Target, the transcriptional activator HlyU from a Candidatus Competibacteraceae bacterium (possibly a single domain): MAIGSLFKKFLGAGASTPPAAETVDYNGYQIQPQPKQQGGQFVTAGIIRKTIGEQLKEQTFIRADTHTSFDDACAHSVRKAQQIIDEQGDRLFEH

Starting binder, a nanobody numbered sequentially along its chain: QVQLVESGGGLVQPGRSLRLSCAASGYTVSKSYSAWYRQAPGKQRELVASIYGSGVTYYADSVKGRFTISRDNGKNTVYLQMNSLKPEDTAVYYCNVRYGLYWGQGTQVTVSS

Here is the predicted structure of the unmutated complex.
Amino acid sequence: MAIGSLFKKFLGAGASTPPAAETVDYNGYQIQPQPKQQGGQFVTAGIIRKTIGEQLKEQTFIRADTHTSFDDACAHSVRKAQQIIDEQGDRLFEH
Amino acid sequence: QVQLVESGGGLVQPGRSLRLSCAASGYTVSKSYSAWYRQAPGKQRELVASIYGSGVTYYADSVKGRFTISRDNGKNTVYLQMNSLKPEDTAVYYCNVRYGLYWGQGTQVTVSS
């Protein structure tokens, strides 16, 4: 909450606050849903972050499934990120 | 301010049922994402069931056919109906809204003979 809030404040909060400013904590990781718009739909996508050894590690993901609402796409993106974290742990950053 | 209050937990024998409730204030549950997670001692919190704004639901394999998530928009409340409870369902159950941003305080479910 604090990390996501600070990032959001830095980017400005007005009517155009980007959805990528909402960061969700999960098991020591930070998940930033970032659905990609594809025509009239949104594709599941986001970023997983974690500070390891004082270095901020970051890994993006994108999937093929699409959704008609941005809110649902964000929820699906967070769930996909949680699955990646559960399956791989810190190894998800080995790219 | 978003507040989520879970209730309905308790100690029950295997095979029995419980219904958990999550009363929300400061957040409207209709047409929005809601979920139930659980955490057993020594384990990570795991997703149990979710309902999306679209009405689409998801259930973990371990609870499919036994648990049902629903919402009552008039009461601004999310429910988890838990049937055929097993000892492995023992955990603290947490209500979650806005895909992980808001959590309740949890309600204990213990399934034991």

The site on the target combined a helical face, from Asp71 to Gln83, with a strand and loop around Val24 and Asn27. The binder met the helix with all three CDRs and part of its framework, while CDR3 also reached target Val24 and framework Gln44 hydrogen-bonded to target Asn27. All structures and binding effects below were computed, not measured. Each trial was compared with the parent, the best design up to that point.

The first trial made Tyr52His in CDR2, where the tyrosine lay against target Asp72, Ala75 and His76. The target was predicted to find this variant an essentially unchanged partner, and the change was not kept. The binder sat differently, with histidine touching target Phe70 and hydrogen-bonding to Asp71, so new contacts may have offset the old ones.

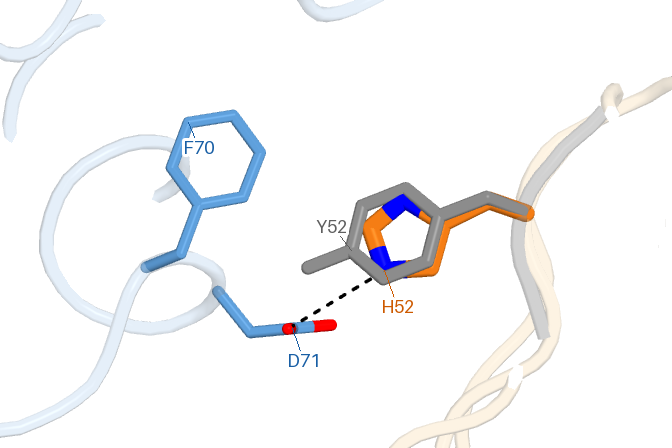
Tyr52His near target Phe70 and Asp71, with the old binder laid onto the new pose (old side chain gray, new orange, target residues blue). Throughout, dashed lines are the polar contacts of just the one model drawn; only those that persist from model to model count as bonds in the text.

Tyr33Pro/Ser54Asn altered a CDR1 contact with target Ala75 and a CDR2 residue whose backbone hydrogen-bonded to target Asp72. The variant was predicted to perform worse than the parent. It could not be placed reliably, and the effects of the two changes could not be separated.

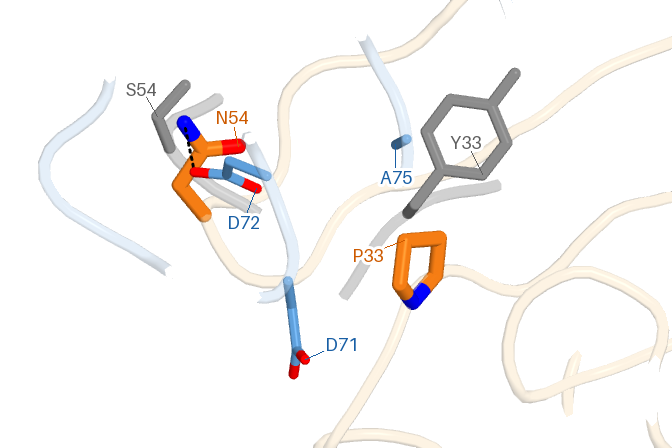
Tyr33Pro/Ser54Asn near target Asp71, Asp72 and Ala75.

Gly53Asn/Tyr99Thr involved a second backbone partner of target Asp72 and the CDR3 tyrosine covering target Val24, Cys74, Ala75 and Val78. Computed binding was weaker, with no dependable pose. Asparagine permits fewer backbone conformations than glycine and threonine covers less surface than tyrosine, so either might have contributed.

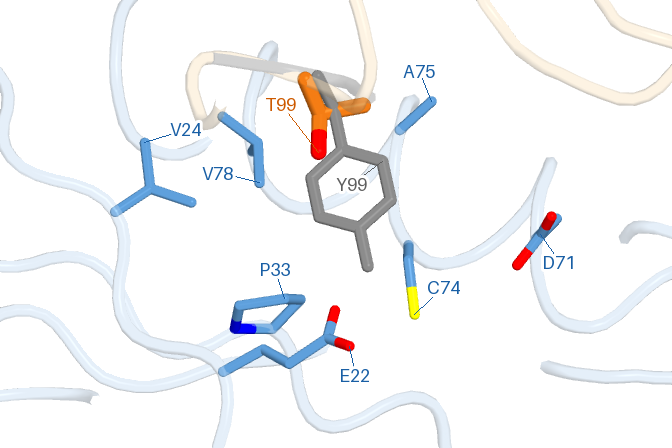
Tyr99Thr on the parent's pose, near target Val24, Cys74, Ala75 and Val78.

Tyr99Pro changed only the tyrosine over that largely nonpolar patch. The predicted result was a loss, and the binder's position was uncertain. Proline removes both the ring and the backbone amide hydrogen, which may have disturbed CDR3.

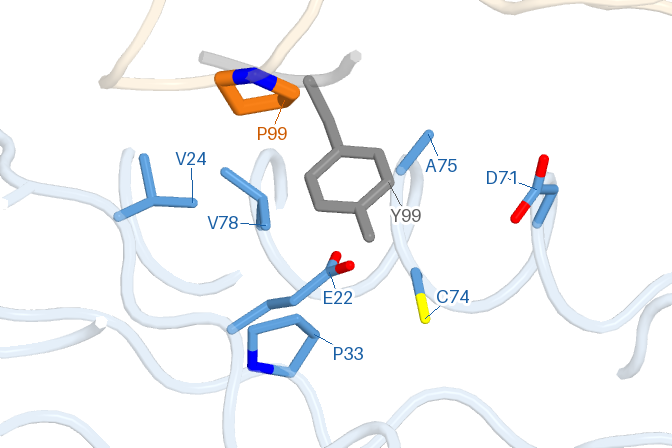
Tyr99Pro on the parent's pose, near target Val24, Ala75 and Val78.

Tyr52Ile/Tyr99Trp replaced two rings that shared target Ala75, one extending toward His76 and the other toward Val78. The binder was expected to bind less avidly. No clear arrangement emerged, but both replacements are hydrophobic, suggesting that hydrophobicity alone was not enough.

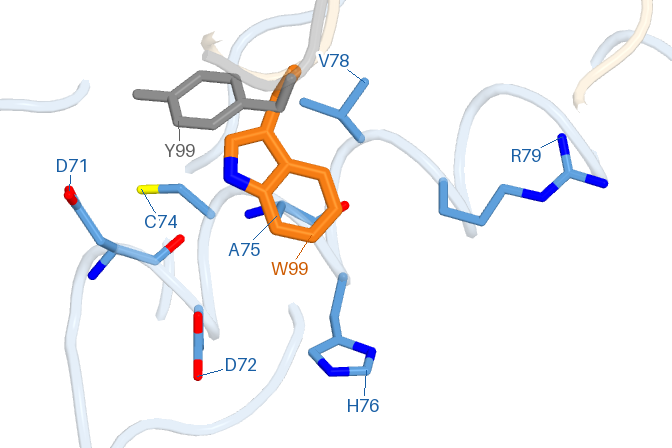
Tyr99Trp on the parent's pose, near target Cys74, Ala75 and Val78.

Tyr33Arg changed the CDR1 ring resting on target Ala75. It compromised predicted affinity and left the pose unresolved. A long, charged side chain was probably a poor match for alanine's methyl group, despite the aspartates nearby.

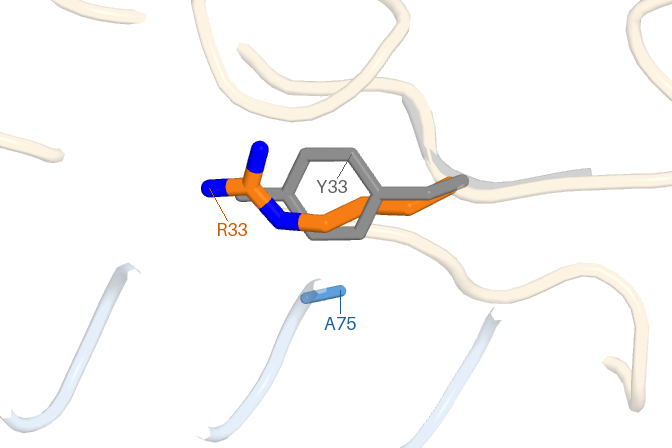
Tyr33Arg on the parent's pose, beside target Ala75.

Tyr33Gln/Leu101Phe changed that same contact together with the CDR3 leucine touching target Val24. The target was predicted to find this a looser partner. Without a trustworthy pose, the loss could not be assigned to the polar glutamine or the bulkier phenylalanine.

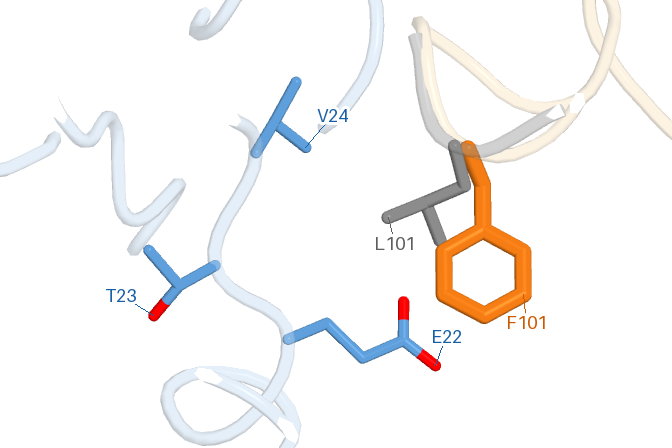
Leu101Phe on the parent's pose, near target Glu22, Thr23 and Val24.

Leu101Arg gave the leucine's place beside target Val24 to a charged residue. The variant was predicted to perform better and became the parent. Arginine made only glancing contact with target Glu22 and Val24. Attraction to the acidic glutamate was a plausible cause, although no salt bridge was evident in this model.

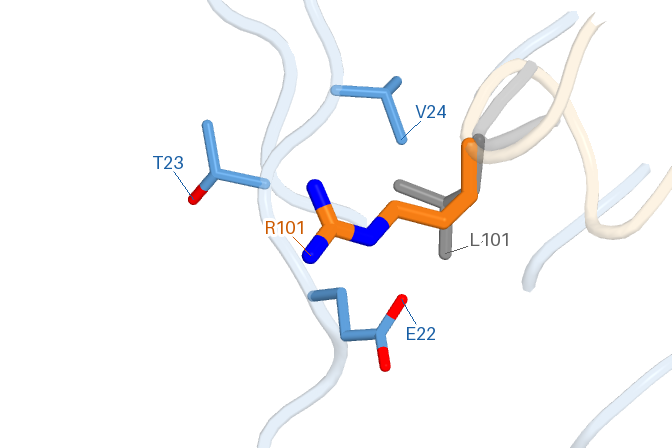
Leu101Arg near target Glu22, Thr23 and Val24.

Tyr99Leu replaced a ring that now contacted target Cys74, Ala75 and Val78. Modeled binding was far weaker than the parent's. No reliable pose was obtained to show why a nonpolar residue fared so poorly over this patch.

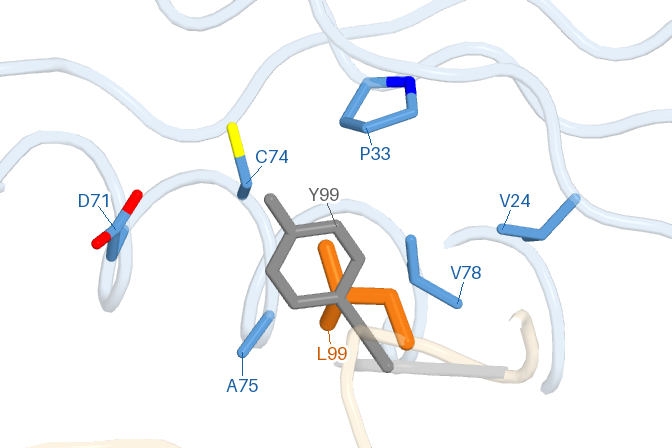
Tyr99Leu on the parent's pose, near target Cys74, Ala75 and Val78.

Arg101Tyr exchanged the arginine that brushed target Glu22 and Val24 for an aromatic residue. The computed result was a large loss, with the binder's placement in doubt. This supported the inference that positive charge mattered there more than contact with the valine.

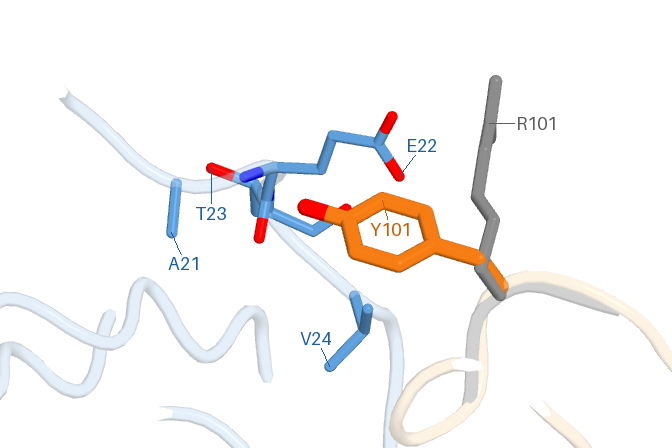
Arg101Tyr on the parent's pose, near target Glu22 and Val24.

Tyr99Ile/Gly100Leu changed the tyrosine over target Cys74, Ala75 and Val78, and the adjacent glycine, which grazed target Val24. The binder was expected to bind less avidly. Isoleucine retained Ala75 and Val78, and leucine settled against target Val24 and Tyr26. However, binder Tyr37 lost its hydrogen bond to target Gln82, and binder Leu47 lost contact with target Arg79. The reshaped CDR3 may have held the framework away from the helix.

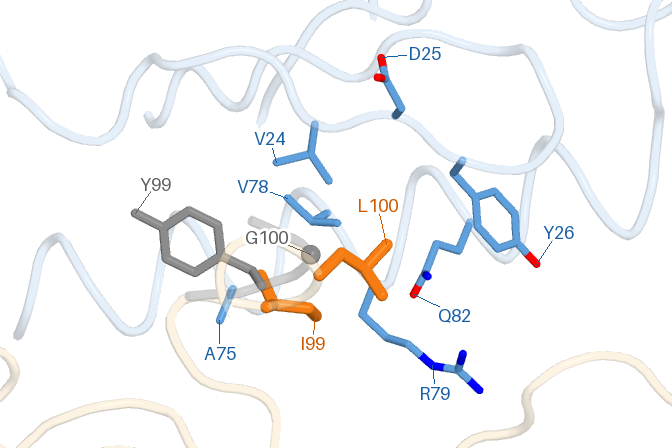
Tyr99Ile/Gly100Leu near target Val24, Tyr26, Ala75 and Val78.

Gly53Asn/Tyr99Asp altered the glycine bonded to target Asp72 and the tyrosine over target Cys74, Ala75 and Val78. It severely compromised predicted affinity, and no credible pose remained. Burying a carboxylate against nonpolar residues near target Asp71 would be costly, although the glycine change could also have been responsible.

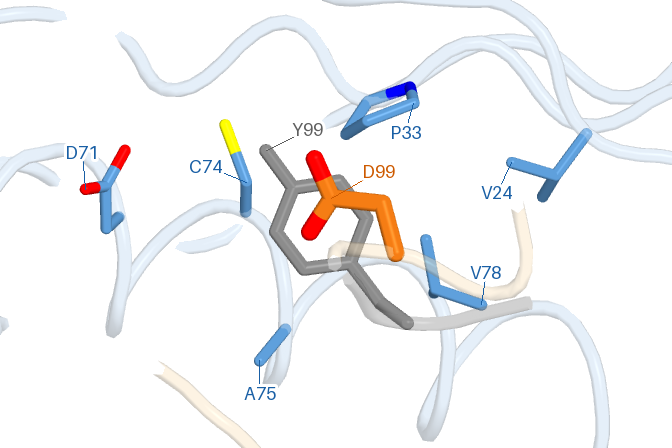
Tyr99Asp on the parent's pose, near target Asp71, Ala75 and Val78.

Tyr33Pro/Tyr99Thr shrank two side chains that both touched target Ala75, the second also reaching Cys74 and Val78. The target was predicted to find this a tighter partner, and it became the parent. The pose shifted, with proline against target Asp71 and Ala75 and threonine against Ala75 and Val78. In the framework, Tyr37 gained packing with target Gln82, while Arg45 hydrogen-bonded to the backbone of target Asp25 and, through its own backbone, to Asn27. The smaller pair probably let the binder reseat and engage the strand. Each change had appeared earlier in a losing combination without Arg101, and neither was tested alone, so the credit belonged to the pair.

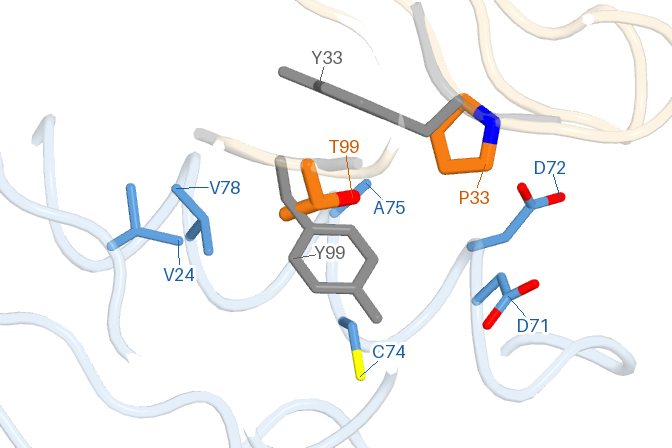
Tyr33Pro/Tyr99Thr near target Asp71, Ala75 and Val78, with the old binder laid onto the new pose.

Gly55Asp/Tyr58Gly changed two CDR2 residues, a glycine with no steady target contact and a tyrosine lying against target Arg79. The variant was predicted to perform far worse. Neither new residue held a contact. Losing the ring against arginine was a likely cause, though the aspartate might also have disturbed the loop.

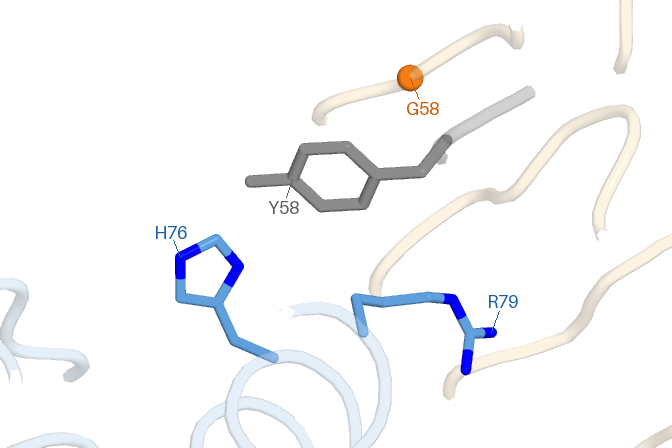
Tyr58Gly near target His76 and Arg79.

Tyr52His was then applied to the current parent, in which the tyrosine still covered target Asp72, Ala75 and His76. Computed binding was far weaker, and the binder had no well-defined position. The same change had been neutral in the starting design, where the pose changed with it. That alternative may no longer have been available.

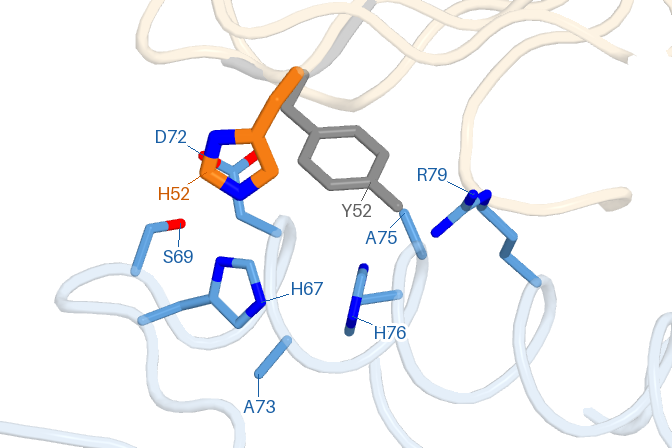
Tyr52His on the parent's pose, near target Asp72, Ala75 and His76.

Pro33Asp/Arg101Phe replaced the proline against target Asp71 and Ala75, and the arginine, which by now formed a salt bridge with target Glu22. The predicted result was a large loss, with no dependable pose. Putting an acid beside Asp71 and removing the counter-charge for Glu22 were both plausible causes.

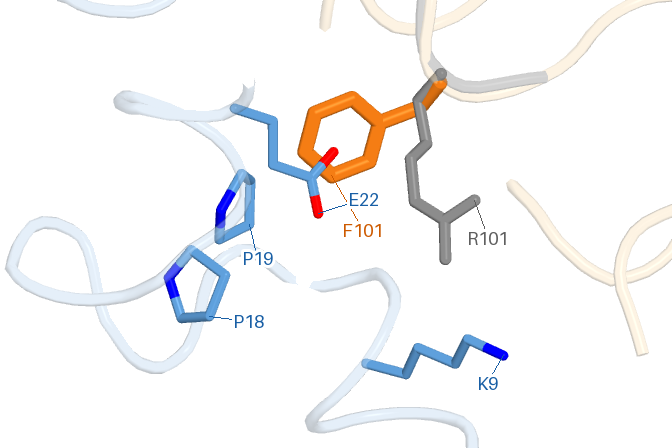
Arg101Phe on the parent's pose, near target Pro19 and Glu22.

Gly26Leu changed a CDR1 residue that had no lasting contact with the target. The binder was expected to bind much as before, and the change was not kept. Leucine found no steady partner either, which probably explained the lack of effect.

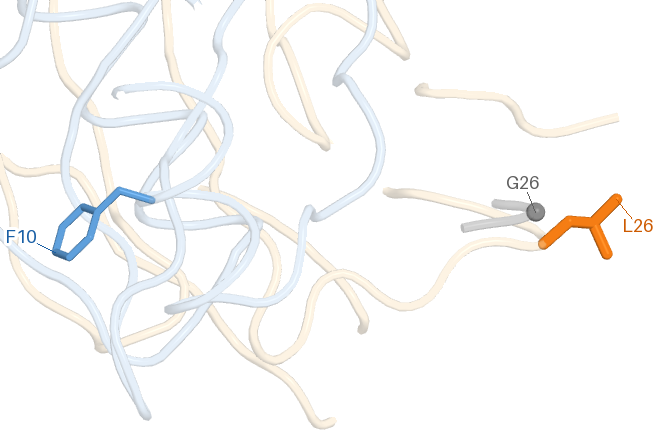
Gly26Leu with target Phe10.

Ser54Asn was tested alone, at the CDR2 position whose backbone bonded to target Asp72. It boosted predicted affinity and was carried forward. The bond to Asp72 persisted, and binder Arg45 gained a backbone hydrogen bond to target Tyr26. Asparagine often suits tight turns and may have steadied the loop, but the local contacts did not explain the gain.

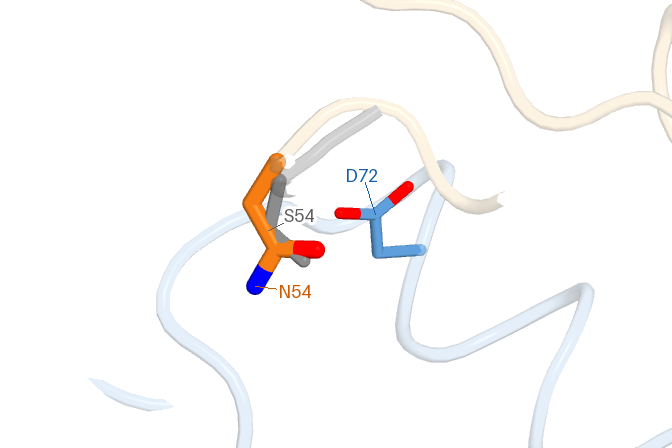
Ser54Asn beside target Asp72.

Tyr58Phe removed the hydroxyl from a binder residue that lay against target Arg79 and now also hydrogen-bonded to Gln83. The target was predicted to find this a much looser partner. The ring stayed against Arg79, but the bond to Gln83 disappeared, as did the one between binder Arg45 and target Tyr26. The hydroxyl therefore appeared to help anchor the whole pose.

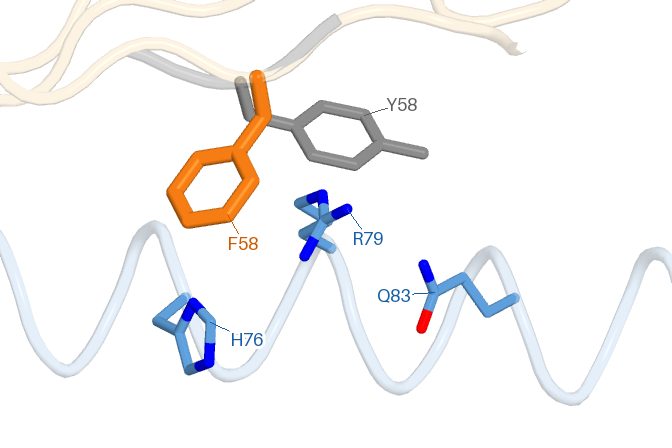
Tyr58Phe near target His76, Arg79 and Gln83.

The best design carried Tyr33Pro/Ser54Asn/Tyr99Thr/Leu101Arg. It was predicted to bind far better than the starting nanobody, with moderate confidence in its modeled interface.

Final binder: QVQLVESGGGLVQPGRSLRLSCAASGYTVSKSPSAWYRQAPGKQRELVASIYGNGVTYYADSVKGRFTISRDNGKNTVYLQMNSLKPEDTAVYYCNVRTGRYWGQGTQVTVSS

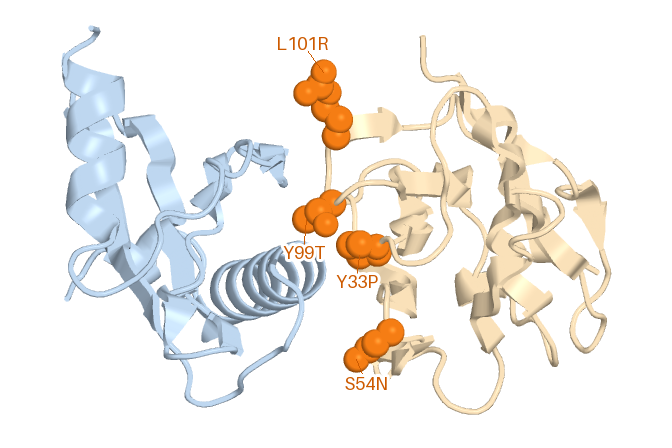
The final complex, with the target pale blue, the binder pale orange and side chains that differ from the start as orange spheres.

Overall, the predictions favored a binder that held both the target's helix and its neighboring strand. Over target Ala75 and Val78, they favored compact, uncharged residues at binder positions 33 and 99, specifically proline and threonine together. In CDR2, they favored Tyr52 across target Asp72, Ala75 and His76, with a hydrogen bond to Arg79, and Tyr58 with both its ring against Arg79 and its hydroxyl available to Gln83. Binder Gly53 and Asn54 supplied backbone bonds to target Asp72, and position 101 was best served by arginine facing target Glu22. The framework carried the rest, with Tyr37 at target Tyr26 and Gln82, Leu47 at Arg79, and Gln44 and Arg45 along the stretch from Asp25 to Asn27.

The predictions disfavored charge at binder position 33 or 99, aromatic residues at 101 and replacement of Gly53, although much of that evidence came from paired changes. They also argued against removing the Tyr58 hydroxyl or adding CDR3 contacts at the framework's expense. Because the same change could fare differently in different parents, these preferences applied most safely to the final pose.